The target is bacterial large ribosomal subunit protein uL29.

Target sequence: MKMHEINELSLDELKLQLEDTKEELANLRYQKALGQLNNPLRLRIVRREIARLNTVFHEYEIGIRKRPGEVQEEK

Starting antibody Fv, numbered sequentially along its heavy (H:) and light (L:) chains: VH: EVQLVESGGGLVQPGRSLRLSCAASGFDISSYGMHWARQVPGKGLEWVSGINSNEGTTEYADSVKGRFAMSRDNAKNSLYLEMNSLRTEDTALYYCAKGRPRLSPTRYGGMDVWGQGTTVTVSS VL: DIQMTQSPSSLSASVGDRVTITCRASQSIKGYLSWYQQKPGKAPKLLINSASSLQSGVPPWFSGSGSGTDFTLTISSLQPEDFATYYCQQFKSTPATFGQGTKVEIK

The predicted pose of the binder on its target:
């Protein structure tokens, strides 16, 4: 997911996608532990996506990122 | 300005084929999941097909699987639906729509931009 | 396939009423549910994505809740422009099925 796509999503949408991606990571780690991981590149991709989303959530927590459209749309 | 415009609807006889087009502007069609949906006037919405943003993998509702083929042309920023072996129950208003971004590009997001639709009538 | 069942199929309400529409999935869809509003002769409009995320330009008297299999769209004070048909749709898995719709009519 590109940064402009992440900027389009609301916090609630990002939370749902982060939880889904963490579940995928857990499943991939389990497969690796059993020697059944078919696509090790997918593990790397999923880790990178989670790190990116965690950075975005941290930016929301410290106030340097605002929720898309909500402040500007309430005129 | 994000916009979708469908075209190619019309009156056709059962068993014939028709090709719908959807021209997108204001966004890159390859960056989002895209959808076709249909609606019989006065009835509910039915999801018809989708194409994911990354690999271009297509999925279909059971009612059209094997008869319809969805594709896109990124150079023209356009979406297509080839409808073969048309039946009277395929008569509907057909919409194209853009999906919201998803973290996994093999999944679809909610349909946030819709066209105005193009009417397909399958009648003998 | 995941079936989506809306309730009620139709309802009559007055301006100012609190309206609640429910949607039940045949299996867990987590939060992958959207709500749409459709007025006669118009394309559907996305109101809520991911169960609870209010879309830009949607009035604040709309809200969504739920997770798993049971979801609710609430209109806290029905306005004249809110008489329409409402649909839920799941995006957990393909086919991305719609509910059958709920028609909200003036009493």

Every structure and binding effect here is computed, so treat each as a plausible guess rather than a measurement.

The first design puts phenylalanine in place of L:Ser50, in CDR-L2, and is predicted to bind worse than the starting antibody. The serine rests against the target's Glu13, whereas the mutant cannot be placed on the target with confidence. A bulky nonpolar ring may be a poor neighbour for that charged side chain. The starting antibody remains the running best.

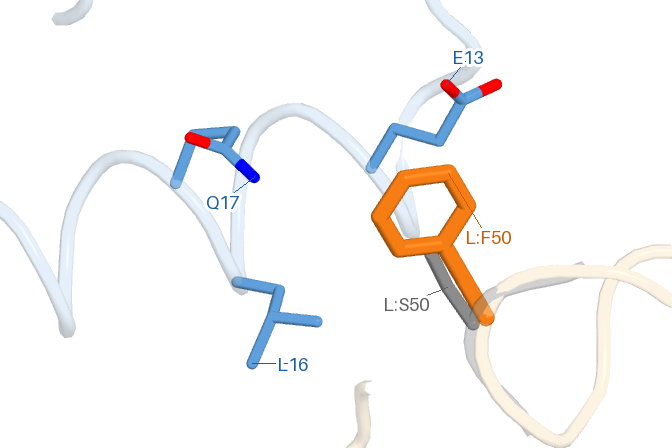
Phenylalanine (orange) in place of L:Ser50 (gray), with target residues Glu13, Leu16 and Gln17 in blue. In every panel, a dashed line is a polar contact in that particular model; a bond that most other predictions lack is treated as absent in the text.

Leucine in place of H:Ser104, in CDR-H3, is predicted to strengthen binding. Where the serine only grazes the target's Arg42, the leucine settles against Thr21 and Glu24 on a target helix. The gain probably comes from covering the threonine's methyl group and the glutamate's carbon stem, since even polar residues offer some greasy surface. This design becomes the running best.

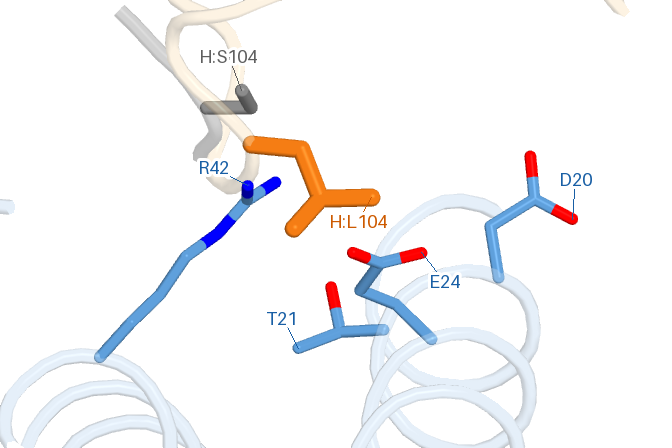
Leucine in place of H:Ser104, with target residues Asp20, Thr21, Glu24 and Arg42.

With asparagine in place of H:Asp112, also in CDR-H3, predicted binding is about the same. The mutation removes a negative charge near the target's Glu8, but neither side chain makes a lasting contact, and H:Pro101 loses its touch on target Leu9. The charge seems to matter little, and the aspartate stays.

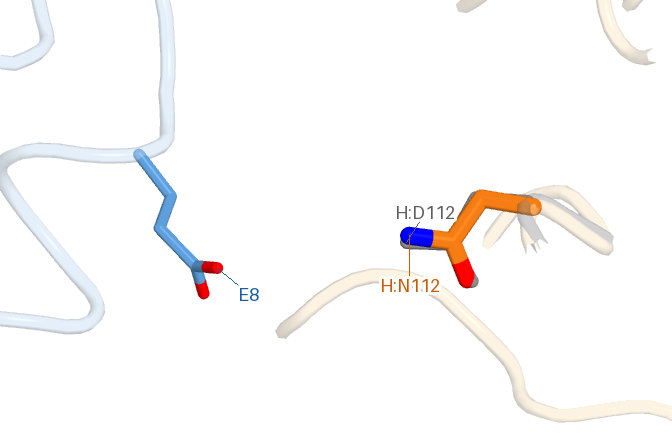
Asparagine in place of H:Asp112, with target residue Glu8.

Tyrosine in place of H:Leu103, in the same loop, makes a poorer predicted binder. The leucine nestles among the target's Met1, Thr21, Glu49 and Leu53, and its backbone hydrogen bonds to Gln17. The tyrosine instead lies against target His4, Glu5 and Glu8, hydrogen bonding to the last. The antibody shifts, picking up some new contacts while H:Pro101 loses its hold on target Glu5, Leu9 and Gln17. The ring is likely too large for the leucine's niche, and the mutation is dropped.

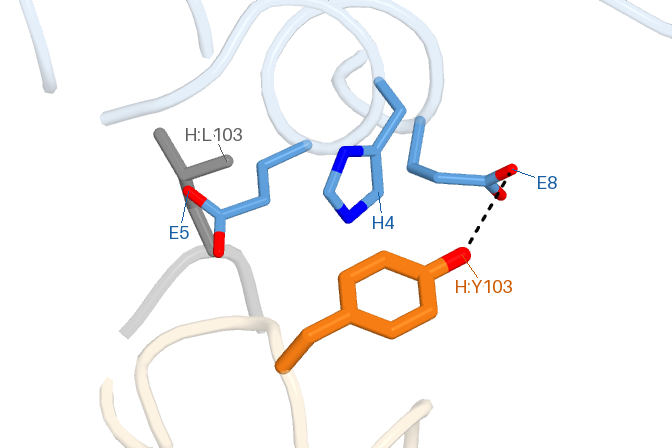
Tyrosine in place of H:Leu103, with the old binder laid onto the new pose beside target residues His4, Glu5 and Glu8.

Isoleucine in place of H:Leu104 leaves predicted binding essentially unchanged. Both isomers lean on the target's Thr21 and Glu24, though H:Arg102 loses contact with target Gln17. This spot apparently welcomes a nonpolar side chain without caring much where it branches. The running best keeps its leucine.

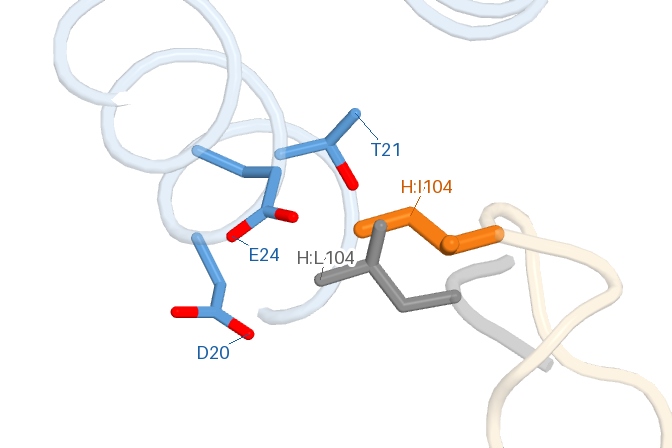
Isoleucine in place of H:Leu104, with target residues Asp20, Thr21 and Glu24.

A design with glutamine in place of H:Pro101, in CDR-H3, is predicted to bind far worse. The proline sits against the target's Glu5, Glu8 and Leu9 and makes a backbone hydrogen bond to Gln17. With glutamine, no reliable binding arrangement emerges. Proline's ring restricts the backbone, so a flexible polar replacement may cost both a snug fit and the loop's shape. The proline is retained.

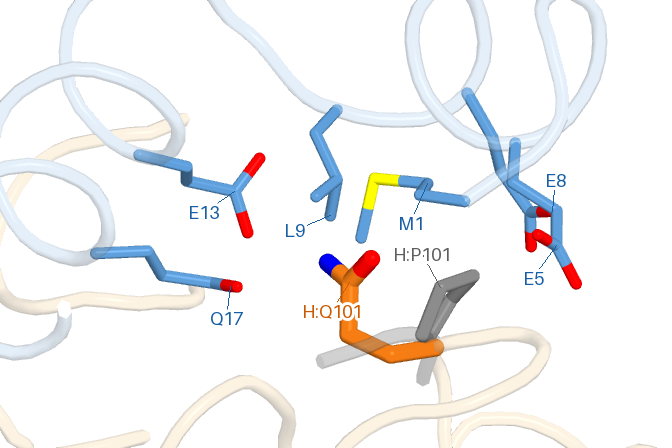
Glutamine in place of H:Pro101, laid onto the earlier design's pose, with target residues including Glu5, Glu8, Leu9 and Gln17.

Back in CDR-L2, arginine in place of L:Ser50 is predicted to weaken binding sharply. A positive charge might seem a natural partner for the target's Glu13, which the serine touches, yet the modelled complex becomes uncertain. Taken with the phenylalanine result, this suggests that small size matters more here than complementary charge. Serine stays.

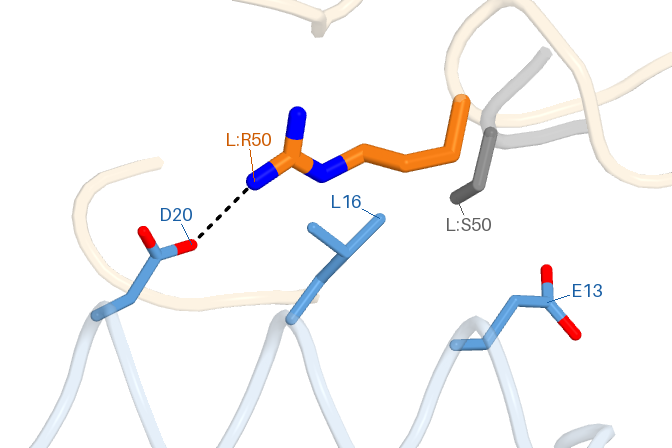
Arginine in place of L:Ser50, with target residues Glu13, Leu16 and Asp20.

Isoleucine in place of H:Tyr32, in CDR-H1, gives a better predicted binder. The tyrosine only brushes the target's His4, Glu5 and Glu8, and the isoleucine just skims Glu5. Elsewhere, hydrogen bonds appear from H:Glu55 to target Asn39 and from L:Ser50 to target Glu13, while H:Arg102 comes off target Gln17. The isoleucine's own contacts don't explain the gain, though a smaller residue might let the antibody settle differently. The mutation joins the running best.

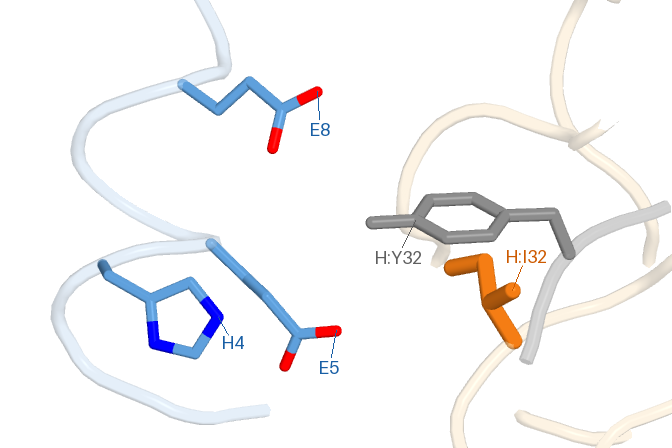
Isoleucine in place of H:Tyr32, with target residues His4, Glu5 and Glu8.

With isoleucine in place of H:Leu103, the antibody is predicted to bind better. Both residues touch the target's Met1, Gln17, Leu18, Thr21, Glu49 and Leu53, and both make the backbone hydrogen bond to Gln17. A salt bridge between H:Arg102 and target Asp20 is actually lost, so the contacts offer no clear reason. Branching closer to the backbone may suit the niche or steady the loop. This design is now the running best.

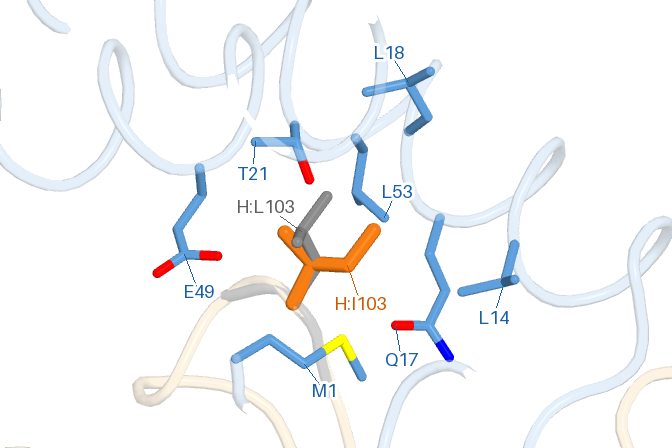
Isoleucine in place of H:Leu103, with target residues including Met1, Gln17, Leu18, Thr21, Glu49 and Leu53.

Tryptophan in place of H:Thr106, further along CDR-H3, is predicted to strengthen binding. The threonine has no consistent partner, but the tryptophan reaches Arg42, Ile45 and Val46 on a target helix. Its broad ring is well suited to covering nonpolar side chains and the long stem of an arginine. Its neighbours engage too: H:Leu104 meets target Val46, H:Pro105 meets target Ile45, and H:Arg102 hydrogen bonds to target Gln17. The wider footprint probably explains the gain, and the tryptophan is carried forward.

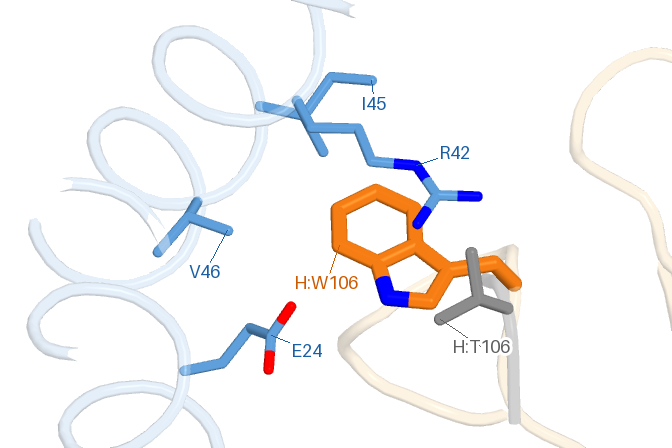
Tryptophan in place of H:Thr106, with target residues Glu24, Arg42, Ile45 and Val46.

The design carrying tyrosine in place of L:Ser50 is a poorer predicted binder. Like the serine, the tyrosine touches and hydrogen bonds to the target's Glu13, and it does the same with Gln17. H:Glu55 also gains a hydrogen bond to target Asn39, while L:Ser53 stops resting on target Glu13. Added contacts do not guarantee a better prediction, and a large residue may simply crowd this spot. The running best is unchanged.

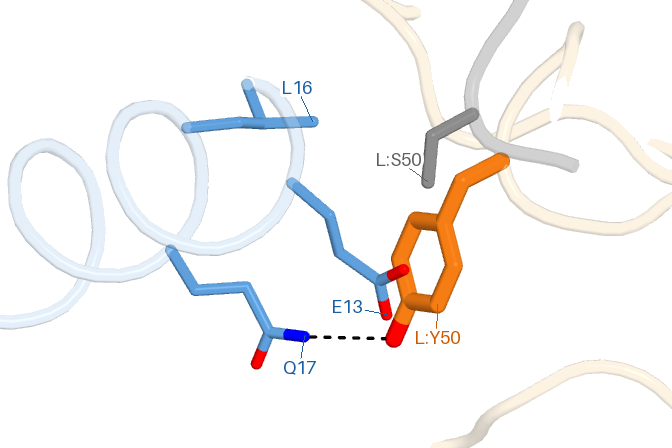
Tyrosine in place of L:Ser50, with target residues Glu13, Leu16 and Gln17.

Lysine in place of H:Trp106 is predicted to weaken binding greatly. The tryptophan's contacts with target Arg42, Ile45 and Val46 vanish, and the lysine finds no stable substitute. Despite some gains elsewhere, H:Ile103, H:Leu104 and H:Pro105 lose target Leu18, Val46 and Ile45, respectively. A slender, charged side chain presumably covers this patch poorly and may be repelled by Arg42. Tryptophan stays.

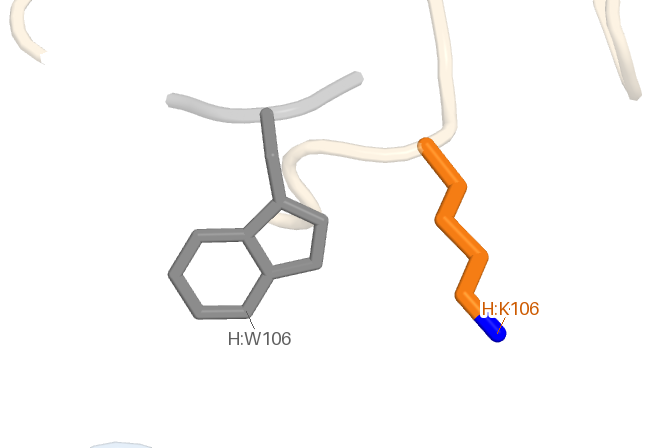
Lysine in place of H:Trp106, with the old binder laid onto the new pose and no target residue near enough to draw.

Next door, glycine in place of H:Arg107 yields a much poorer predicted binder. The arginine forms a salt bridge with the target's Glu24, which glycine cannot replace. Other parts of the loop suffer too, despite a few new contacts: H:Arg100 loses its salt bridge to target Glu8, H:Pro101 slips off that same residue, and H:Leu104 leaves target Val46. Lost charge and a floppier backbone could both contribute. The arginine is kept.

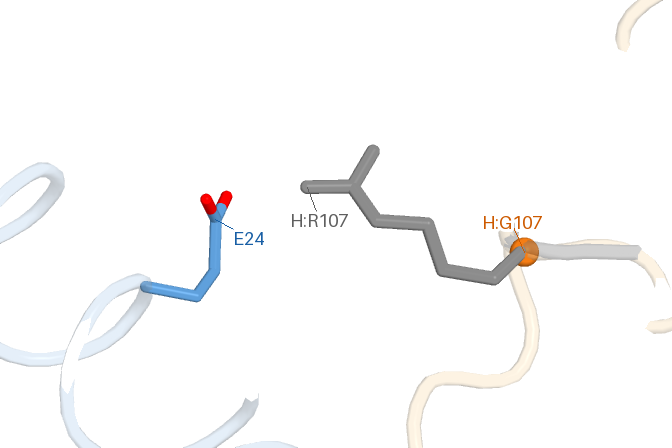
Glycine in place of H:Arg107, with target residue Glu24.

Valine in place of H:Ile103 is predicted to bind about as well as the running best. One carbon smaller, it no longer reaches the target's Leu18 but keeps the isoleucine's other contacts. Polar links appear elsewhere, including a salt bridge from H:Arg102 to target Asp20. Valine shares isoleucine's branching near the backbone, which supports the idea that this shape suits the site. Isoleucine remains.

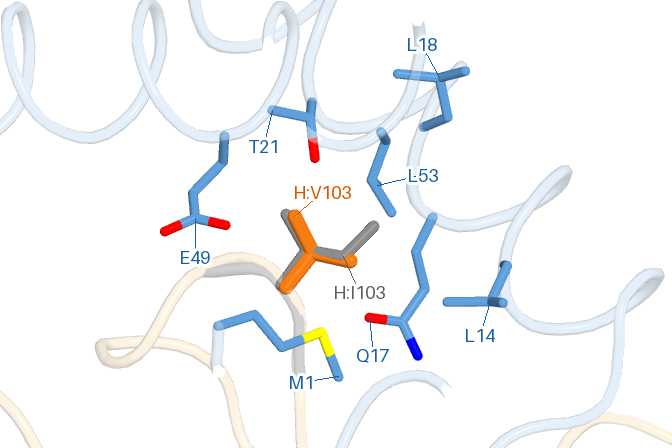
Valine in place of H:Ile103, with target residues including Met1, Gln17, Leu18, Thr21, Glu49 and Leu53.

With serine in place of H:Trp106, the design is predicted to bind worse. Serine hydrogen bonds to the target's Arg42 but gives up the ring's coverage of Arg42, Ile45 and Val46. H:Leu104 and H:Pro105 also lose that helix, and the salt bridge from H:Arg107 to target Glu24 breaks. A small polar contact seems unable to stand in for a broad nonpolar one, and the mutation is dropped.

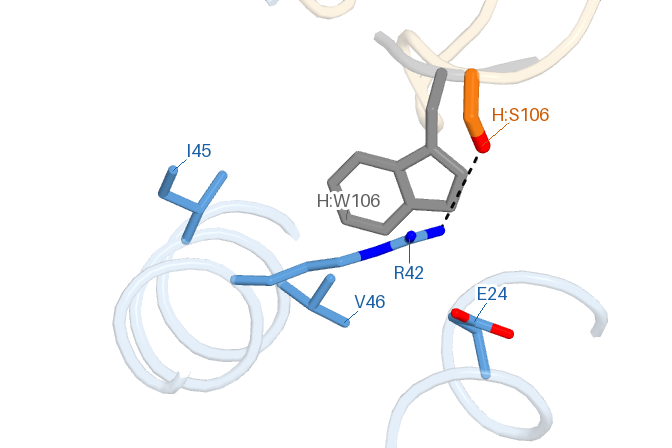
Serine in place of H:Trp106, with target residues Glu24, Arg42, Ile45 and Val46.

The best design overall has isoleucine in place of both H:Tyr32 and H:Leu103, leucine in place of H:Ser104 and tryptophan in place of H:Thr106. Its light chain is unchanged, and it is predicted to bind far better than the starting antibody.

Final sequence: VH: EVQLVESGGGLVQPGRSLRLSCAASGFDISSIGMHWARQVPGKGLEWVSGINSNEGTTEYADSVKGRFAMSRDNAKNSLYLEMNSLRTEDTALYYCAKGRPRILPWRYGGMDVWGQGTTVTVSS VL: DIQMTQSPSSLSASVGDRVTITCRASQSIKGYLSWYQQKPGKAPKLLINSASSLQSGVPPWFSGSGSGTDFTLTISSLQPEDFATYYCQQFKSTPATFGQGTKVEIK

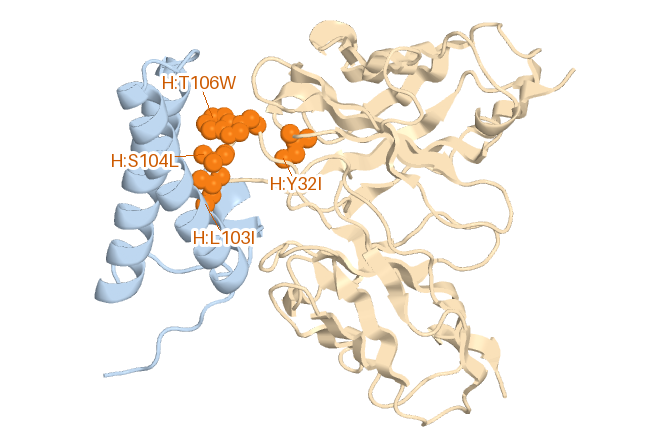
The whole final complex, with the target pale blue, the binder pale orange and side chains that differ from the start as orange spheres.

Against this target, the predictions favor an interface carried by CDR-H3, with a nonpolar middle and positive flanks. That means a compact, branched isoleucine or valine at H:103 for the niche by target Met1, Thr21 and Leu53, leucine or isoleucine at H:104 against target Thr21 and Glu24, and tryptophan at H:106 over target Arg42, Ile45 and Val46. They favor keeping rigid H:Pro101, along with H:Arg107 for its salt bridge to target Glu24. H:Arg100, L:Lys30 and L:Tyr32 also pair with acidic target residues, though none is varied here. At the edges, isoleucine is preferred to tyrosine at H:32, and little serine suits L:50 beside target Glu13. The changes to avoid are bulk at L:50, tyrosine at H:103, a positive or small polar residue at H:106, and flexible replacements such as glutamine at H:101 or glycine at H:107.